Side-chain replacements in a nanobody directed at a response regulator receiver protein

A surface that mixes exposed hydrocarbon with charged side chains is awkward to bind: a partner must cover the nonpolar patches without stranding the charges away from water. The target, a response regulator receiver protein from the Terrabacteria group, presents such a surface across helices, a strand and connecting loops. All structures and changes in binding described here are computed, and none is confirmed by measurement.

Target sequence: MNRKILIVDDEEDVRAIAKLGLEMAAGWNVLTASSGQEALKVAATHKPDVILLDMMMPDMDGRATLQQLKANPATKKIPVILLTAKLQQSDRESFTDMDVAAIFAKPFRPLKLAEQINEVLVAL

Starting nanobody sequence: QVQLVESGGGLVQPRGSLRLSCAASGFDIFFSGMSWYRQAPGKEREMVSTINSFRDLTNYSDSVKGRFTISRDNAKNTVYLHMNSLKPEDTAVYYCNARNWDEDPWGQGTQVTVSS

Backbone model:
């Protein structure tokens, strides 16, 4: 299955390795955004099947980006998967009200990422 | 440090029920995708059910859909497989598996035998 994925992360190396991993493992069409604001524009224009959204970005963080994605009729139905390094039990409450399909850990394993995303999408 | 321990297997009559448990230590299952697999004698290991991280979105193989239910208890750091309407073809060793950020640990397995 040929999926269109938007990866949103302010770190160039993270975007590059995630893109490479998804292309190598699954041959998916990968779009990238380096900021929350760019992500809103790319998502509205290209309508990806799923958005991988980093939580910690300067200016417009992942929570703010998610809120605007879900407020816009053009993008609100696109599933969002959060990327986070916050994996402690005390971090659970920060996520409970978010309209996301899943939470993935950072760092991630690039060649396993497509499999993990597909497991989420088929369960929707 | 990361460990998964399955339990709850046993011998059961056809159309019976069992609940399997998978107790996790060394990581928080809230942040992990969790799965049950099984392997019958002479067969390849096959996926039975999955539950994703954060939200309890589930998937099932066609052979168990409608009969088995995966669930989890984040407070006990434990994943369950509720098995109903058991058939002799469900006889297998059942394994749980996690999608941790740095590895995919497996448990040792628990034997389920459905008498014919």
């Amino acid at each position: 299955m040929n999926r269109k994925i938007l990866i949103v992360d302010d770190e160039e190396d993270v975007r590059a390795i995630a893109k490479l991993g998804l292309e190598m493992a699954a041959g998916w069409n990968v779009l990238t955004a380096s900021s929350g604001q760019e992500a809103l524009k790319v998502a509205a224009t290209h309508k990806p099947d799923v958005i991988l959204l980093d939580m910690m970005m300067p200016d417009m963080d992942g929570r703010a980006t998610l809120q605007q994605l879900k407020a816009n009729p053009a993008t609100k139905k696109i599933p969002v998967i959060l990327l986070t390094a916050k994996l402690q039990q005390s971090d659970r409450e920060s996520f409970t009200d978010m309209d996301v399909a899943a939470i993935f850990a950072k760092p991630f394993r690039p060649l396993k990422l497509a499999e993990q995303i597909n497991e989420v999408l088929v369960a929707l | 440090q990361v460990q998964l321990v399955e339990s709850g297997g046993g011998l059961v009559q056809p159309r019976g029920s069992l609940r399997l448990s998978c107790a996790a230590s060394g990581f928080d299952i809230f942040f992990s995708g969790m799965s049950w697999y099984r392997q019958a004698p002479g067969k390849e290991r096959e996926m039975v059910s999955t539950i994703n991280s954060f939200r309890d979105l589930t998937n099932y193989s066609d052979s168990v859909k409608g009969r088995f239910t995966i669930s989890r208890d984040n407070a006990k750091n434990t994943v369950y497989l509720h098995m109903n309407s058991l058939k002799p073809e469900d006889t297998a060793v059942y394994y749980c598996n996690a999608r941790n950020w740095d590895e995919d640990p497996w448990g040792q397995g628990t034997q389920v035998t459905v008498s014919s």

Numbering is sequential along each chain rather than by an antibody scheme. Each mutant is built on, and compared with, the best design so far, called the incumbent. In the starting design, CDR1 meets target Leu87, Arg92 and Phe95, CDR2 lies along target residues 100 to 103, and CDR3 forms salt bridges with target Arg109, Lys112, Glu115 and Glu119.

The first mutant, Asn52His with Leu57Phe and Arg99Gln, is predicted to bind far more weakly than the incumbent. In the starting CDR2, Asn52 hydrogen-bonds to the backbone of target Ala101 and Leu57 rests on target Leu124, while Arg99 in CDR3 pairs with target Glu115 and Glu119. Losing that charge could be costly, but the mutant has no reliable modelled position to show it.

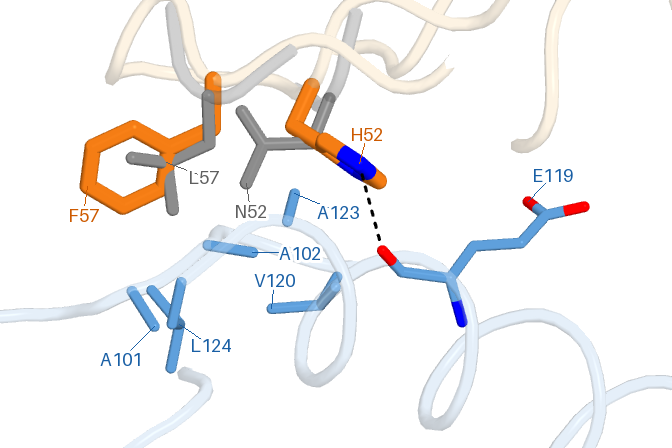
Asn52His and Leu57Phe near target Ala101, Glu119 and Leu124, with old side chains gray, new ones orange and target residues blue. Each close-up shows one of several predicted models, with close polar atoms joined by dashes; a bond that most other predictions lack is treated as absent in the text.

The Asn52Leu, Phe54Arg and Asp104Asn mutant probably binds much worse. It cannot be placed with confidence, so any explanation is inferred: a charge replaces the ring that covers target Phe95, Val100, Ala102 and Ile103, and CDR3 gives up the carboxylate that pairs with target Arg109 and Lys112.

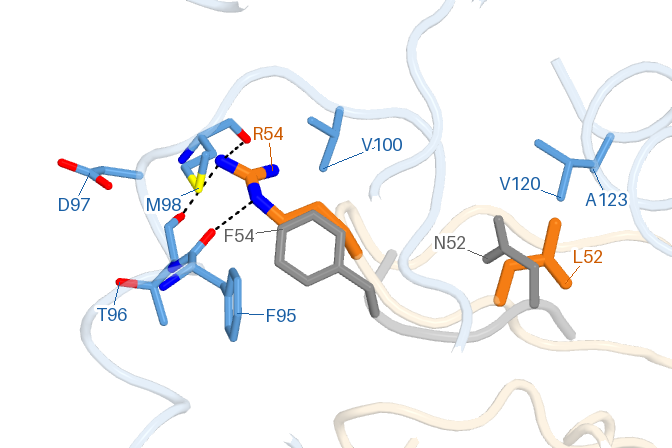
Phe54Arg and Asn52Leu near target Phe95, Val100 and Val120.

For Phe31Thr with Leu57Ile, the prediction is much poorer binding, with no dependable arrangement of the complex. Threonine is too small to reproduce the contacts of binder Phe31 with target Leu87, Arg92 and Phe95, and isoleucine changes the shape presented to target Leu124. Either could contribute.

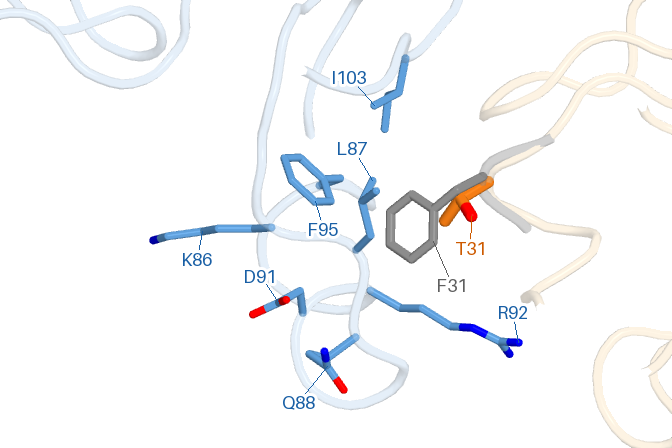
Phe31Thr, laid onto the earlier design's pose, near target Leu87, Arg92 and Phe95.

The mutant combining Asn52Leu, Phe54Pro and Trp101Gly is predicted to perform far better than the incumbent. Binder Leu52 exchanges the hydrogen bond for packing against target Glu119 and Val120, and Pro54 still covers target Val100, Ala102 and Ile103. In CDR3, Gly101 makes only glancing contacts where tryptophan lay on target Leu87 and Ala105. Removing two large rings may let the loops seat differently, although no single replacement can be credited. This mutant becomes the incumbent.

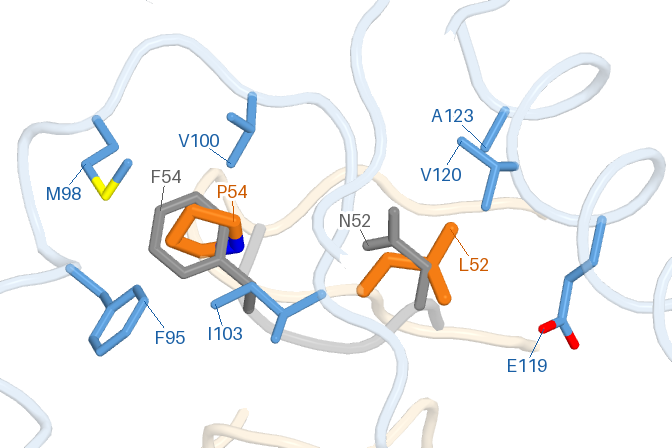
Phe54Pro and Asn52Leu near target Val100, Ile103, Glu119 and Val120.

Were the binder to take on Asp28Asn, Ser53Phe and Pro54Ser, the expected result would be a large loss of binding. No trustworthy complex emerges. The replacements remove the charge that pairs with target Arg92, add bulk beside target residues 101 to 103 and put a hydroxyl on the nonpolar patch under binder Pro54, all plausible liabilities.

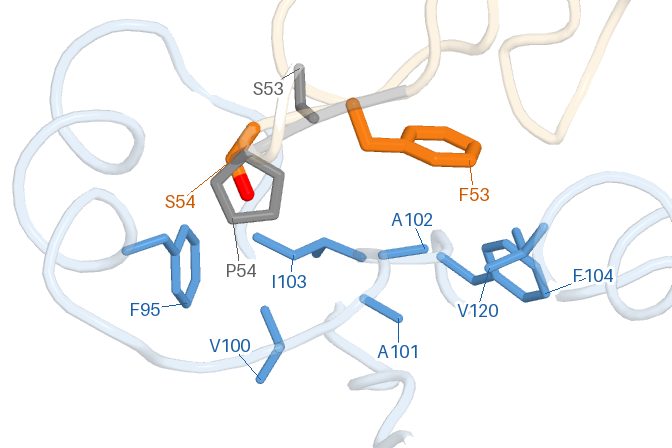
Pro54Ser and Ser53Phe near target Val100, Ala102 and Ile103.

Leu52Arg with Gly101Phe yields a binder predicted to grip about as firmly as the incumbent. Binder Arg52 keeps the contact with target Val120, reaches target Phe104 and forms a salt bridge with target Glu119, as suits a long chain with a charged tip. Binder Phe101 rests on target Pro107, and its backbone bonds to target Arg109. Binder Phe31 and Thr50 lose contacts, perhaps offsetting these gains, and the incumbent stays.

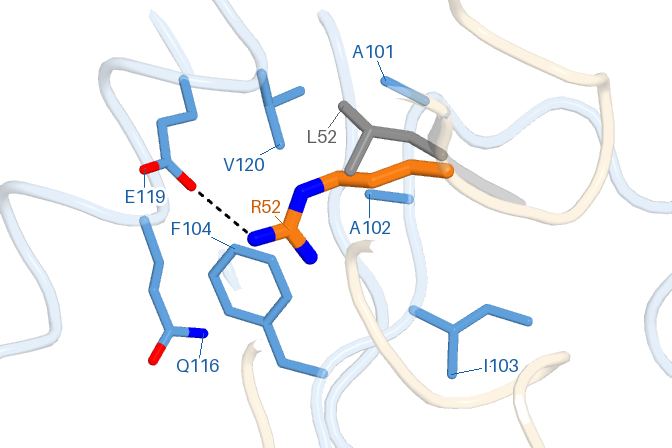
Leu52Arg near target Phe104, Glu119 and Val120.

Leu57Phe with Asp104Ser is computed to be roughly equivalent to the incumbent and is not kept. Binder Phe57 touches the same target residues as leucine, Ala101 and Leu124, so the ring finds no new partner. Binder Ser104 only brushes target Arg109, but the incumbent's aspartate no longer forms a salt bridge there, which may leave little to lose.

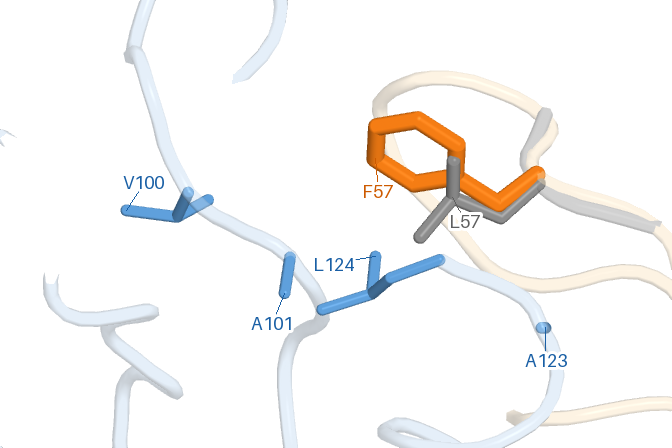
Leu57Phe near target Ala101 and Leu124.

The Asp28Glu, Phe30Leu and Pro54Glu mutant probably binds far worse, and its placement is uncertain. In CDR1, it lengthens the acid paired with target Arg92 and removes the ring lying on target Arg92 and Phe95. In CDR2, a carboxylate against target Val100 and Ile103 would be expensive to strip of water.

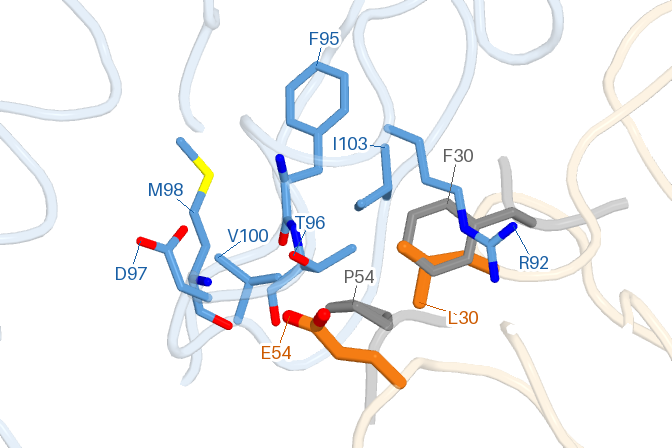
Pro54Glu and Phe30Leu near target Arg92, Phe95, Val100 and Ile103.

With Pro54Thr and Asn100Tyr, the prediction is weaker binding. Binder Tyr100 packs against target Leu87 and Ala105, where asparagine made little contact. Binder Thr54, however, retains only target Ile103 of proline's three partners, and Leu57 leaves target Ala101. Thinner nonpolar coverage by CDR2 may outweigh the added ring.

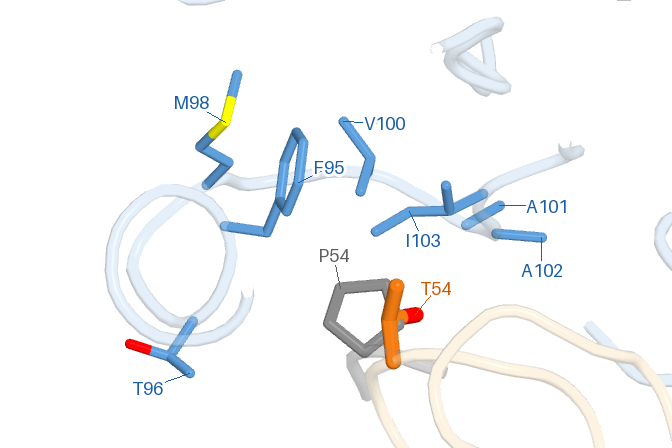
Pro54Thr near target Val100, Ala102 and Ile103.

The mutant carrying Pro54Ser, Gly101Arg and Glu103Asp is expected to perform far worse than the incumbent. Serine again faces the nonpolar patch, arginine brings positive charge near target Lys86 and Arg109, and the acid paired with target Lys86 is shortened. Without a credible model of the complex, these effects cannot be separated.

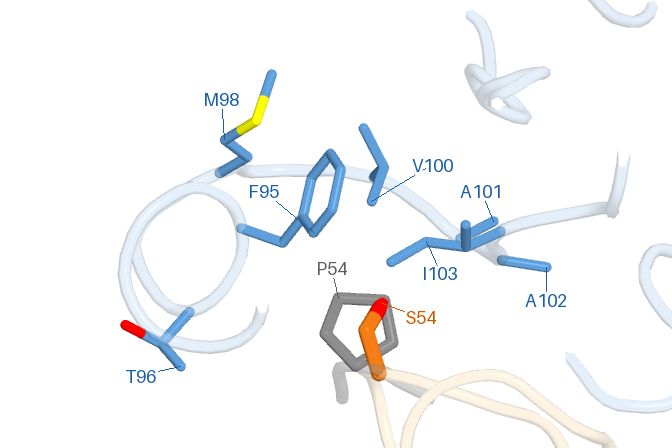
Pro54Ser near target Phe95, Val100 and Ile103.

Introducing Asp28Ser, Thr50Val and Asp102Tyr would bring a large predicted loss of binding. Binder Ser28 hydrogen-bonds to target Gln89 in place of the salt bridge with target Arg92, and Val50 loses touch with target Glu119. Binder Tyr102 still lies on target Pro107 but lacks aspartate's backbone hydrogen bond to it and salt bridge with target Lys86. Binder Glu103 also releases that lysine, so the loss may reflect several ion pairs breaking together.

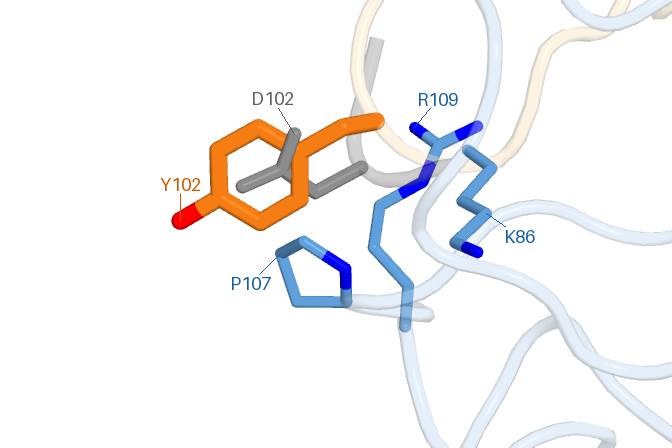
Asp102Tyr near target Lys86, Pro107 and Arg109.

Arg55Lys, Leu57Gly and Arg99Leu yield a binder modelled to hold the target less firmly. Binder Lys55 gains a salt bridge with target Asp99, but Gly57 has no side chain to cover target Ala101 and Leu124. Binder Leu99 bonds to target Gln116 through its backbone and rests on target Glu119 without pairing with its charge. The new ion pair apparently does not repay these losses.

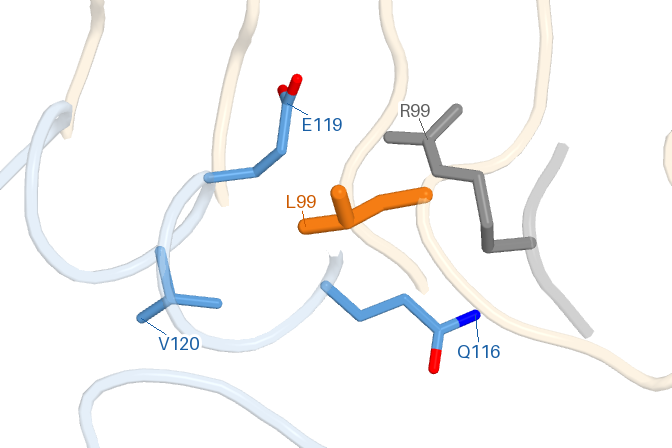
Arg99Leu near target Gln116, Glu119 and Val120.

Gly101Trp with Asp102Tyr and Asp104Glu is predicted to be weaker than the incumbent. Binder Trp101 returns to target Leu87 and Ala105, and Glu104 forms a salt bridge with target Arg109. Binder Tyr102 touches only that arginine, giving up target Lys86 and Pro107. Two adjacent large rings may keep CDR3 from lying close to this target loop.

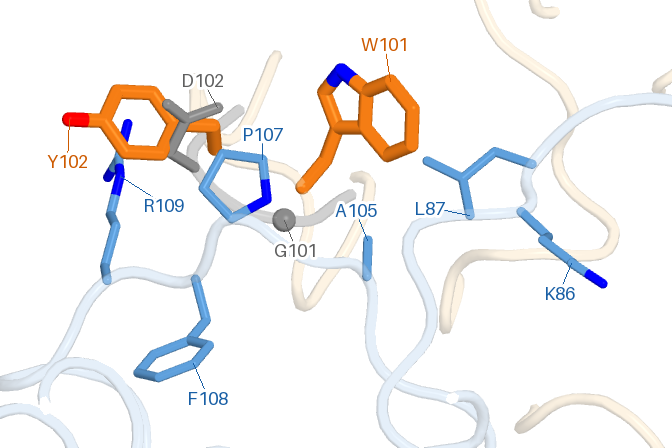
Gly101Trp and Asp102Tyr near target Leu87, Ala105, Pro107 and Arg109.

The Phe31Gly, Pro54Val and Asp104Gln mutant probably binds about equally well, and the incumbent stays. Binder Val54 offers hydrocarbon to target Phe95 and Ile103, and Gln104 hydrogen-bonds to target Gln116. Gly31 gives up extensive packing, but binder Phe30 moves onto target Leu87 and may compensate. The ring at position 31 is thus dispensable in this combination, so size alone does not explain the earlier Phe31Thr mutant.

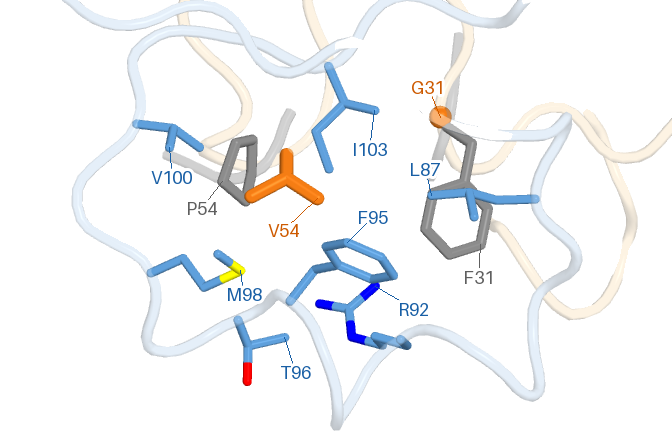
Pro54Val and Phe31Gly near target Leu87, Phe95 and Ile103.

For Asp102Leu with Asp104Glu, the prediction is stronger binding. Binder Leu102 packs against target Pro107 and Phe108, and the longer Glu104 forms a salt bridge with target Arg109, which aspartate merely touched. The backbone of binder Gly101 also bonds to that arginine. Both salt bridges to target Lys86 disappear, suggesting that nonpolar packing and a better-placed acid can replace them. The two replacements are carried forward together.

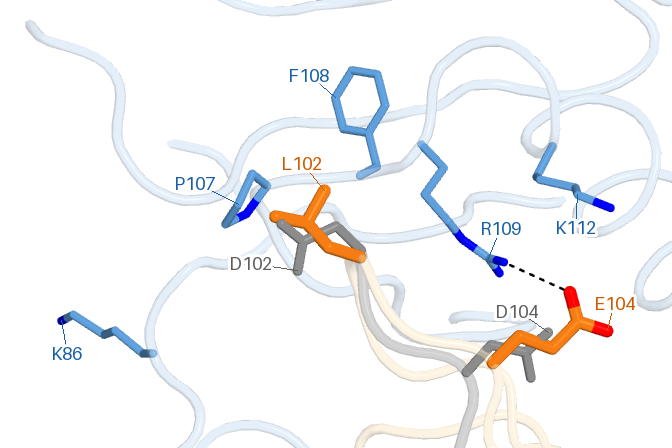
Asp102Leu and Asp104Glu near target Pro107, Phe108 and Arg109.

The mutant with Asn59Tyr, Arg99Tyr and Asn100Tyr is predicted to outperform the incumbent. In CDR2, Tyr59 extends asparagine's contact with target Ala123 to Val122. Binder Tyr99 gives up the salt bridge with target Glu119 but lies along target Lys112, Gln116 and Glu119 and hydrogen-bonds to target Glu115. Binder Ser35 and Tyr37 now bond to Glu119, plausibly replacing its lost partner. Binder Tyr100 covers target Leu87 and Ala105, as in the weaker Pro54Thr mutant, so that contact alone does not ensure a gain. All three are kept.

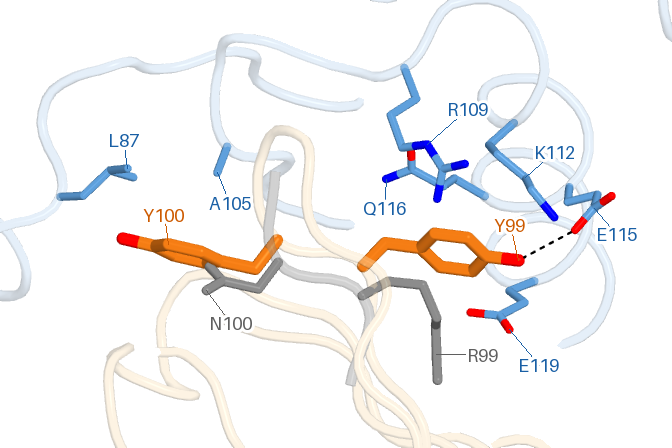
Arg99Tyr and Asn100Tyr near target Leu87, Ala105, Glu115 and Glu119.

This design is the best overall, with a confidently modelled interface and predicted binding far stronger than at the start. It carries Asn52Leu, Phe54Pro, Asn59Tyr, Arg99Tyr, Asn100Tyr, Trp101Gly, Asp102Leu and Asp104Glu.

Final nanobody sequence: QVQLVESGGGLVQPRGSLRLSCAASGFDIFFSGMSWYRQAPGKEREMVSTILSPRDLTYYSDSVKGRFTISRDNAKNTVYLHMNSLKPEDTAVYYCNAYYGLEEPWGQGTQVTVSS

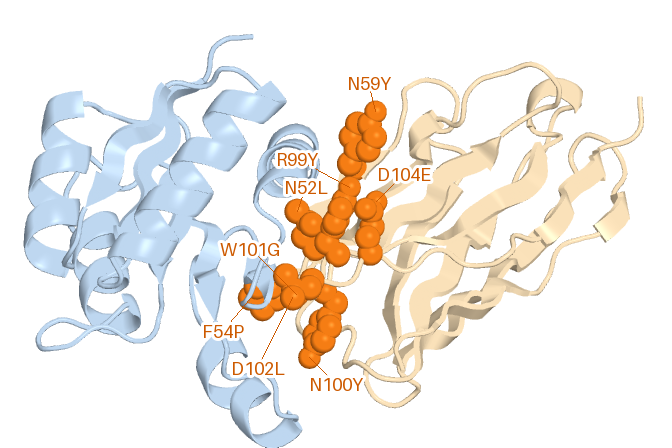
The whole final complex, with the target pale blue, the binder pale orange and side chains that differ from the start as orange spheres.

The predictions favor a binder that covers the target's nonpolar patches and pairs with selected charges around them, although each preference is inferred from combined replacements. Position 54 suits a compact nonpolar residue, proline or perhaps valine, against target Ile103 and its neighbours. Leucines at 52 and 57 cover target Val120 and Ala101, with arginine and phenylalanine, respectively, tolerated. Binder Phe30 and Phe31 lie over target Arg92 and Phe95, while Tyr59 and Tyr100 cover the target's Val122–Ala123 and Leu87/Ala105 patches. Position 99 suits tyrosine, whose ring can lie along long polar side chains while its hydroxyl remains free to bond. Glycine at 101 and leucine at 102 fit the target loop around Pro107, and Asp28 and Glu104 supply acids for target Arg92 and Arg109.

The predictions disfavor polar or charged residues at binder position 54, tyrosine at 102, glycine at 57 and replacement of Asp28, each of which appears only in mutants expected to bind more weakly.